The site on Stage V sporulation protein S, a bacterial protein, poses a mixed chemical problem. A helical face rich in alanine, glycine and valine lies beside an exposed strand and a loop of serines and asparagine, with acidic and basic side chains around the rim. A binder has to cover that shallow nonpolar surface while accommodating the polar groups next to it.

The target sequence: MEVLRVASSSNPKSVAGAIAAVLEQDKQVELLAVGAGAVNQAVKSIAVTRGYVAPKGIELLTMIAFAKIEIDGNEKTAIKFLVEAR

The starting nanobody: QVQLQESGGGLVQAGGSLRLSCAASGSNISGYLMGWYRQAPGKQRELVAVIYKKYIFYADSVKGRFTISRDNAKNTVYLQMDSLRPEDTAVYYCNALNLYGDDDDYWGQGTQVTVSS

Structure prediction before any mutation:
């Protein structure tokens, strides 16, 4: 499963492009966001992705959970978004 | 820091073909999400195609007519546009995003594609 890190500076339209590209082949993608700004951009990115895939008749389901990740040797709590194409 | 330069735009008759190039400098783009977007007069910028690792996505309006590809040795991304239609007329922008960094995405200045009837 492909995992995309989303940052608070990320452009939702560009991240949505990555999501759409992964879903075209794998039907699932995971986003990880640390902090409120990154979470906001992840949510916006998923919303934009719906627009990219809607003409193809694809629906998105998203499950949200906490995740622990390691960044530069430090443990961080992230929000995980498991996005699935149906 | 990545700098992107598009080329290959121009005037072409409907049914014709063009190949756009996006040459990158400043960093190796092999791990980047690379994409083409376009903006017609009076419309919002829209996704055309993206390539990331083995993953490729095309907007429904261009699927089957456009092909995105990457040459990592030349640090360049291409958009082959076949069976062009007047509605493909737009400024085409190259985009690069490093999903492992905290950088904003990078945009080229754009190249004009004009498809006459």
């Amino acid at each position: 499963m492909e995992v995309l890190r989303v940052a608070s500076s990320s452009n939702p339209k560009s991240v949505a492009g990555a999501i759409a590209a992964v879903l075209e082949q794998d039907k699932q993608v995971e986003l990880l966001a640390v902090g409120a700004g990154a979470v906001n951009q992840a949510v916006k990115s998923i919303a934009v992705t719906r627009g990219y895939v809607a003409p193809k008749g694809i629906e998105l389901l998203t499950m949200i959970a906490f995740a622990k990740i390691e960044i530069d040797g430090n443990e961080k709590t992230a929000i995980k978004f498991l996005v699935e194409a149906r | 820091q990545v700098q992107l330069q598009e080329s290959g735009g121009g005037l072409v008759q409907a049914g014709g073909s063009l190949r756009l190039s996006c040459a990158a400098s400043g960093s190796n783009i092999s791990g980047y999400l690379m994409g083409w977007y376009r903006q017609a007069p009076g419309k919002q910028r829209e996704l055309v195609a993206v390539i990331y690792k083995k993953y490729i996505f095309y907007a429904d309006s261009v699927k089957g007519r456009f092909t995105i590809s990457r040459d990592n040795a030349k640090n360049t991304v291409y958009l082959q546009m076949d069976s062009l239609r007047p509605e493909d007329t737009a400024v085409y922008y190259c985009n690069a995003l490093n999903l492992y960094g905290d950088d904003d995405d990078y945009w080229g200045q754009g190249t004009q594609v004009t498809v006459s009837s």

Every structure and outcome here was computed, with each verdict resting on a predicted interface and none on an experiment. Residues are numbered sequentially along each chain, without an antibody numbering scheme. All mutations are in the binder, and each candidate was built on and compared with the template, the best design up to that point.

The first candidate combined Y55H in CDR2 with D104Y in CDR3, and the modelled interaction got much weaker. Y55 had lain against target E2, A21, V22, Q25 and D26, hydrogen bonding to D26, whereas D104 only grazed target S9. The mutant could not be placed with confidence, so there were no new contacts to read. Shortening the well-engaged tyrosine seemed the likelier cause, though the pairing left that unproven.

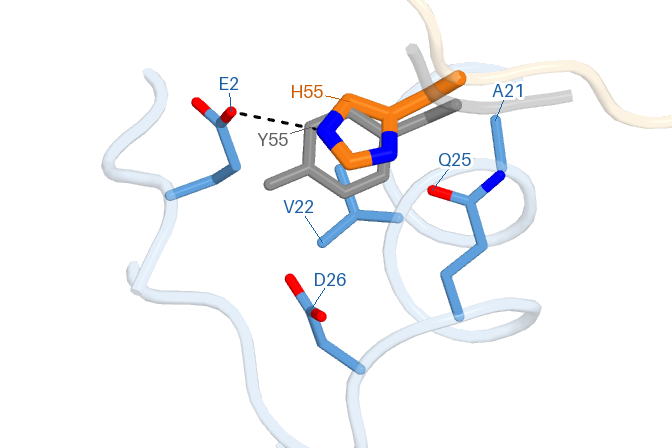
Y55H beside target E2, A21, V22, Q25 and D26, with the old side chain in gray, the new one in orange and target residues in blue. The close-ups each come from a single predicted structure, whose polar contacts are dashed; the description keeps to bonds found in a majority of the models.

I56V in CDR2 together with L97R in CDR3 was expected to hurt. Position 56 stayed at the fringe of target A21 and E24 with either side chain. At 97, the leucine's packing against target S14 gave way to an arginine hydrogen bond with target S10, which may have been poor compensation for bringing a charge into a nonpolar contact.

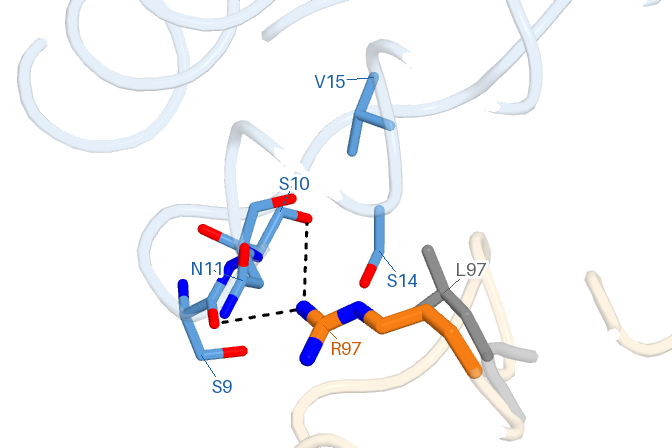
L97R with target S9, S10, N11, S14 and V15.

Y58L in CDR2, paired with D105L in CDR3, underperformed in silico. The backbone at 58 kept its hydrogen bond to target K56. Leucine at 105 still rested on target N11 but could not reproduce the aspartate's hydrogen bonds to N11 and S14, and framework Y37 lost its bond to the target K13 backbone. This suggested that the polar patch favored a polar partner.

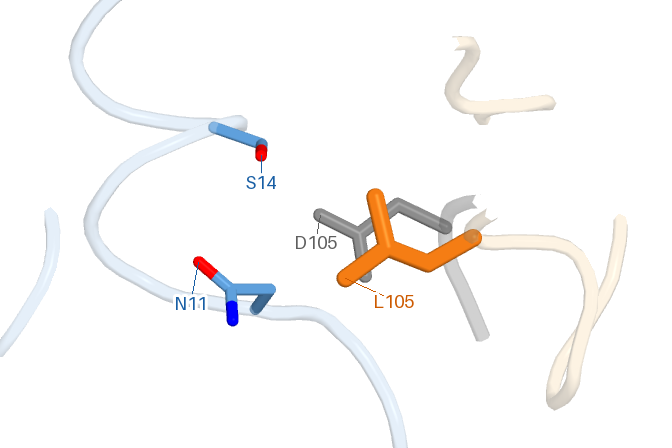
D105L next to target N11 and S14.

With L99V and D103G, both in CDR3, the modelled interaction got stronger. L99 had only brushed target L4, R5 and A18, but valine settled onto L4 and formed a backbone-to-backbone hydrogen bond with R5. D103 had hardly reached target S9, whereas the glycine backbone bonded to target S10. Binder Y100 and D104 also gained hydrogen bonds, to target E2 and S9, although D102 lost its own to S9. Glycine's flexibility may have helped the loop reseat, but the two effects could not be separated. Both mutations entered the template.

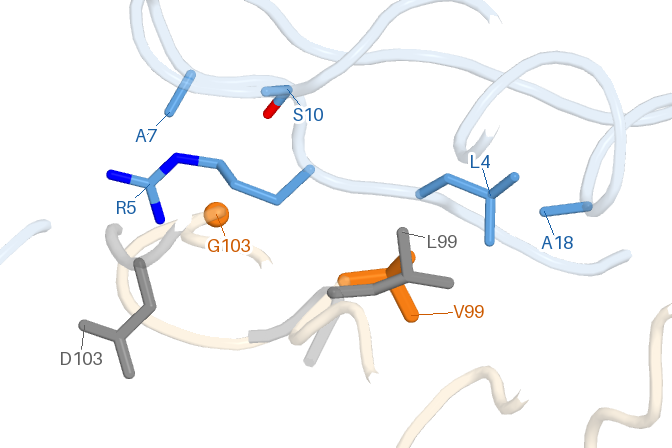
L99V and D103G among target L4, R5, A7, S10 and A18.

A candidate carrying V50S in CDR2 and L97I was predicted to be severely damaging. V50 had covered target G17, where the absence of a side chain leaves the helix backbone exposed, and serine scarcely reached it. Isoleucine at 97 retained target S14 but let go of V15, while binder F57 slipped off target A21 and K56. Poorer nonpolar coverage of the helix was a plausible explanation.

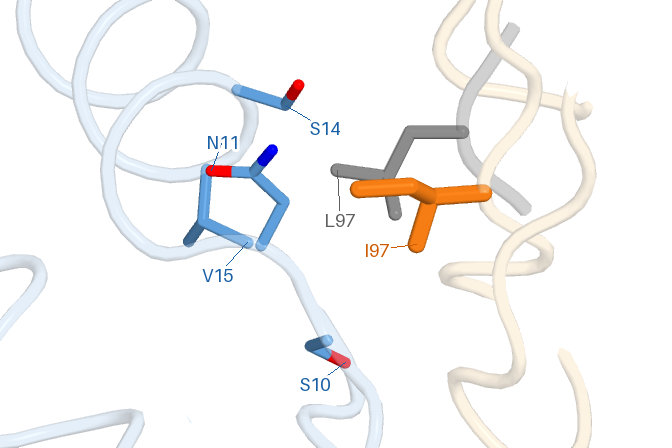
L97I near target S10, N11, S14 and V15.

V50F on its own was expected to hurt badly. The valine's contact with target G17 was replaced by a complex with no reliable placement. Most likely the ring was too large for a spot where the helix approached so closely. Taken with the serine result, this pointed to a need for a compact hydrophobic residue.

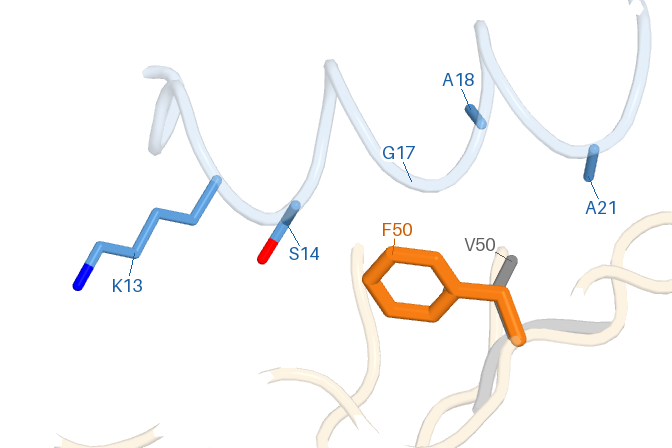
V50F facing target K13, S14, G17, A18 and A21.

The CDR3 pair G101P and D105W underperformed by a wide margin in silico. G101 had skimmed target R5, and proline made no lasting contact. Tryptophan spread across target S9, S10 and N11, where the aspartate had been only loosely engaged in this template. However, the hydrogen bonds from binder V99, Y100 and G103 to the target all disappeared. Either proline's rigidity or tryptophan's bulk could have displaced the loop.

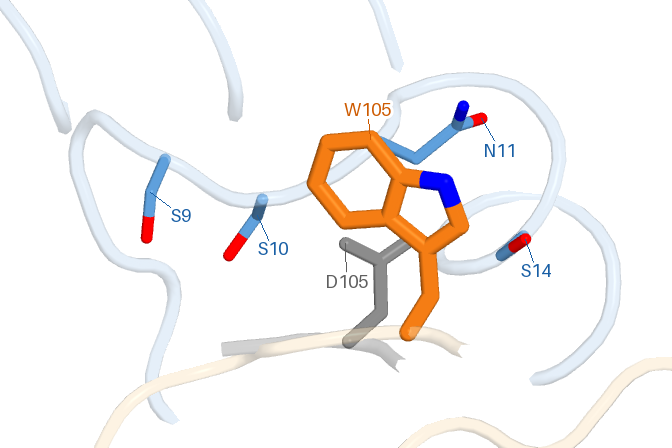
D105W against target S9, S10, N11 and S14.

N95D and V99F, also in CDR3, were predicted to be advantageous. Aspartate at 95 preserved the asparagine's hydrogen bond to target S14. Phenylalanine gave up the backbone bond to target R5 but extended from L4 to V15 and A18, bridging the target's strand and helix. Filling that hydrophobic patch was the more visible change, although a contribution from the new charge could not be excluded. Both were carried forward into the template.

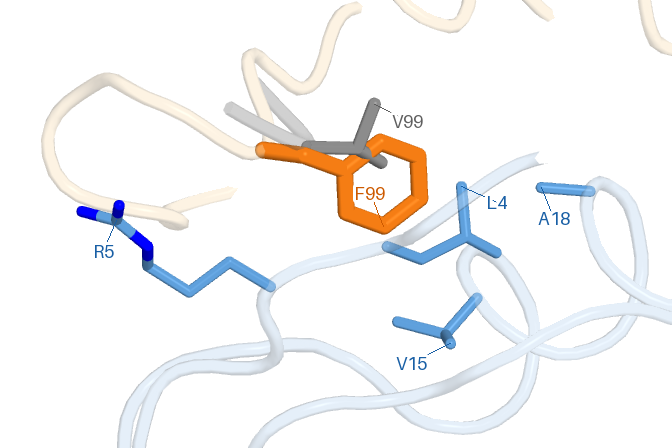
V99F with target L4, R5, V15 and A18.

Y100E, next door in CDR3, was predicted to be tolerated, without an advantage. The tyrosine had hydrogen bonded to the target V3 backbone and leaned on R5. Glutamate held no consistent contact, even with that arginine nearby, so the tyrosine's interactions appeared dispensable. The template was unchanged.

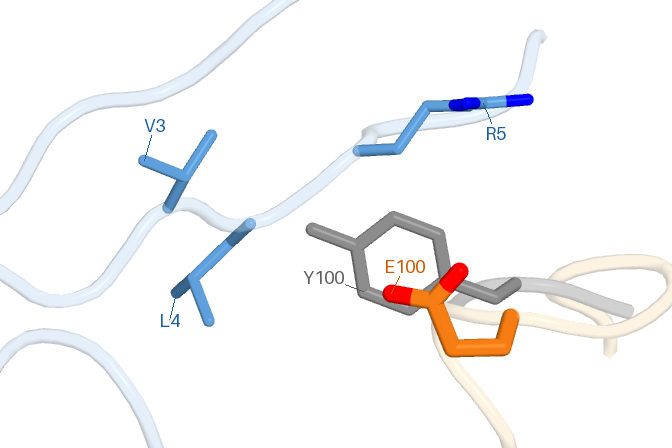
Y100E alongside target V3, L4 and R5.

When Y55R was combined with F99A, the modelled interaction became far weaker. Arginine kept most of the tyrosine's packing and formed salt bridges with target E2 and D26. Alanine regained the backbone bond to target R5 and still touched L4, but abandoned V15 and A18, and binder Y52 also came off L4. Exposed salt bridges, which compete with water, probably could not offset the loss of two aromatic rings, though neither mutation was tested alone.

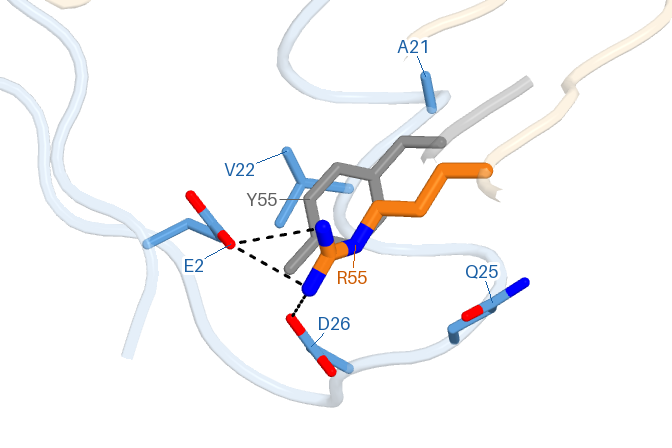
Y55R among target E2, A21, V22, Q25 and D26.

L33I in CDR1 with D102W in CDR3 was expected to hurt considerably. Isoleucine kept the leucine's contact with target A18 but lost S14. D102 had offered a backbone hydrogen bond to target S9, whereas tryptophan reached a different surface made of target R5, V6, L32, V34, I69 and I71. Meanwhile binder F57 lost target E24 and K56, and framework D60 lost target P55. The new hydrophobic contacts may have come at the price of shifting the binder on the helices.

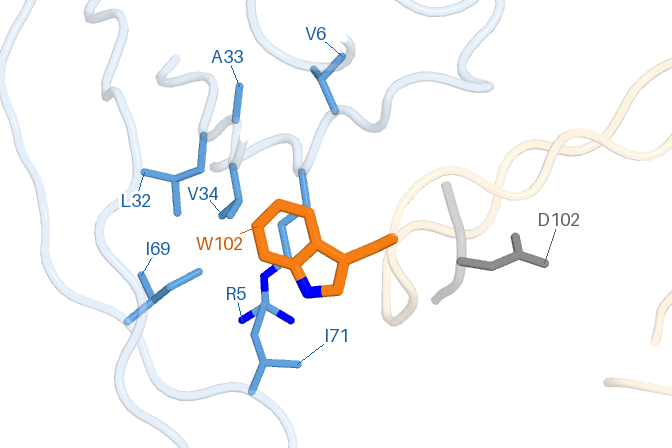
D102W with target R5, V6, L32, A33, V34, I69 and I71, the old binder laid onto the new pose.

F99I plus G103L fell far short of the template in silico. Isoleucine reached target L4 but not V15 or A18, and leucine at 103 traded the glycine's backbone bond to target S10 for packing on A7. Binder Y55 and F57 also loosened at target D26 and E24. The pair reversed both the ring's reach and the glycine's freedom, and either could have mattered.

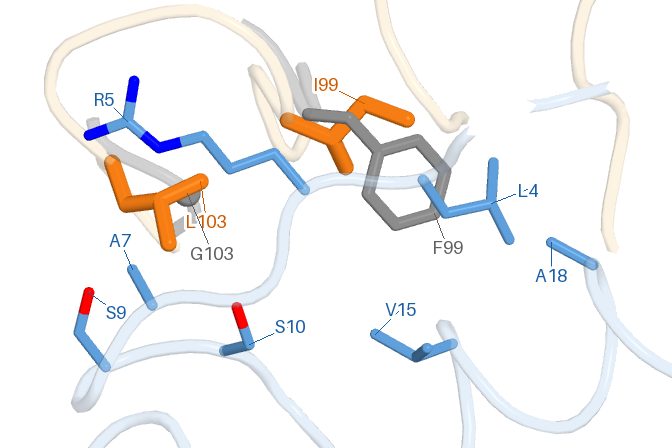
F99I and G103L near target L4, R5, A7, S9, S10, V15 and A18.

Y100Q left the modelled interaction essentially unchanged. Like glutamate, glutamine dropped the tyrosine's contacts with target V3 and R5, while framework K63 picked up a salt bridge to target E24. This reinforced the view that position 100 contributed little, and the template kept its tyrosine.

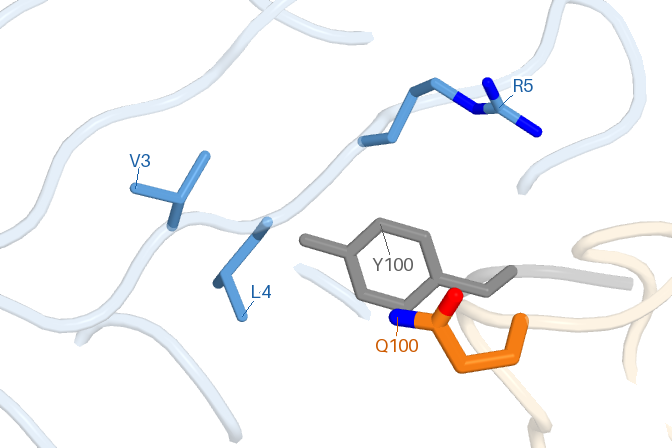
Y100Q beside target V3, L4 and R5.

L33S was expected neither to help nor to hurt, and was not retained. Serine withdrew from target S14 and only brushed A18, both of which leucine had covered. Binder L97 moved onto S14 and Y52 onto target V22, perhaps compensating. Such tolerance made D102W the stronger suspect in the earlier pair with L33I.

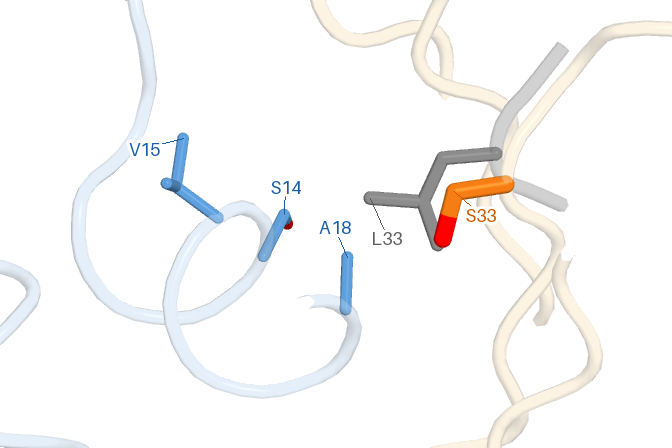
L33S opposite target S14, V15 and A18.

The CDR2 mutations Y52T and F57T were predicted to be highly damaging. Binder Y52 had packed against target E2 and L4 and hydrogen bonded to E2, but threonine made no persistent contact. F57 had spanned target A20, A21, E24, Y52 and K56; its replacement kept only A21 and E24, adding a hydrogen bond to the latter. Binder K53 also lost its salt bridge to target E2. Small polar side chains seemed unable to cover this broad surface as the rings had.

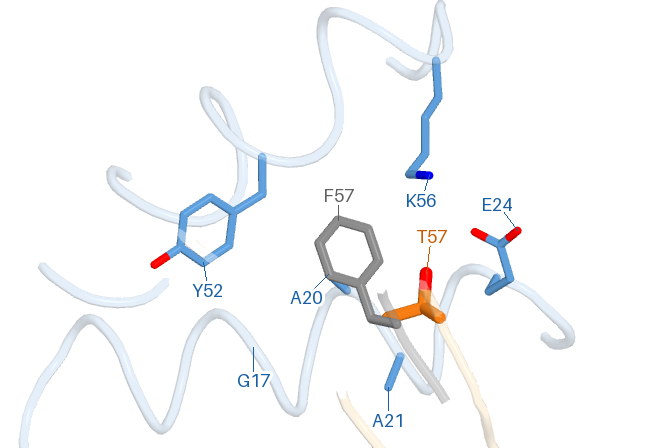
F57T with target G17, A20, A21, E24, Y52 and K56.

D104L performed on a par with the template in silico and was left out. Leucine packed on target S9 in place of the aspartate's hydrogen bond, and binder G103 and D105 lost their bonds to target S10 and the N11 backbone. Those polar contacts were apparently replaceable in this setting.

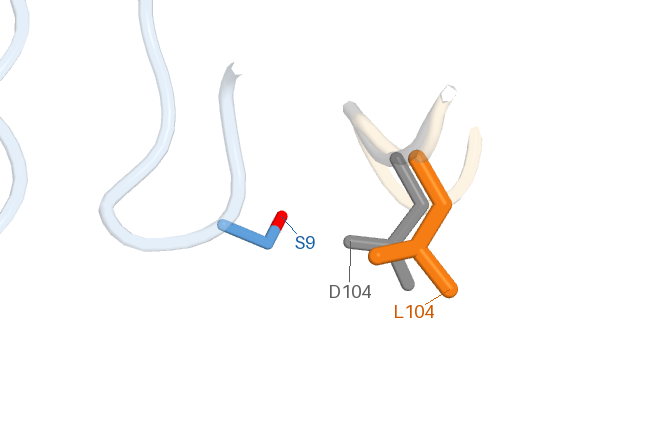
D104L next to target S9.

D105N was expected to help, and it became part of the template. Asparagine kept the aspartate's packing on target N11 and its hydrogen bonds to the N11 backbone and S14. Elsewhere, binder Y37 gained contact with S14, while binder Y52 left target E2 and D102 lost its bond to target S9. The contacts did not explain the gain. Possibly a neutral amide cost less to remove from water than a carboxylate, while retaining the hydrogen bonding that leucine and tryptophan had not supplied.

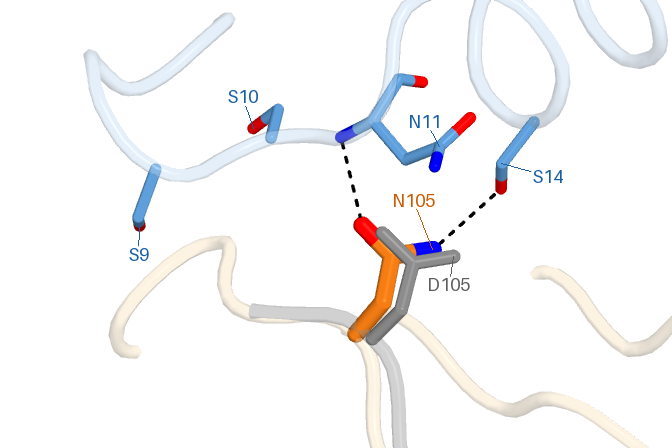
D105N with target S9, S10, N11 and S14.

That candidate was the best overall, differing from the start by N95D, L99F, D103G and D105N. Its interface was confidently predicted, and it far outperformed the starting nanobody in silico.

Its sequence: QVQLQESGGGLVQAGGSLRLSCAASGSNISGYLMGWYRQAPGKQRELVAVIYKKYIFYADSVKGRFTISRDNAKNTVYLQMDSLRPEDTAVYYCDALNFYGDGDNYWGQGTQVTVSS

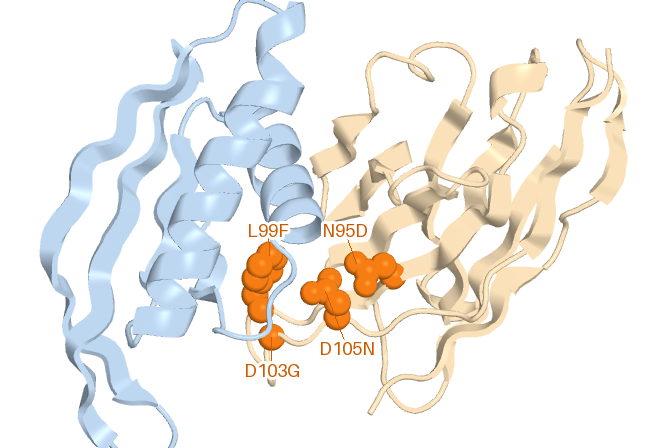
The whole final complex, with the target in pale blue, the binder in pale orange and side chains that differ from the start as orange spheres.

For this target, the predictions favor a compact hydrophobic residue at binder position 50 over target G17, flanked by aromatic rings: Y55 against target A21, V22 and D26, F57 across target A20, A21 and Y52, binder Y52 on target L4, and F99 spanning target L4, V15 and A18. At the polar end they favor small hydrogen-bonding side chains, D95 at target S14 and N105 at target N11 and S14, with glycine at 103. Support is most direct for V50 and N105, since the other preferences came from paired mutations. Binder positions 33, 100 and 104 appear permissive. The predictions argue against a large ring at 50 and, more tentatively, against bulky or rigid residues at 101 to 103, hydrophobic ones at 105, and giving up aromatic packing for an added salt bridge or hydrogen bond.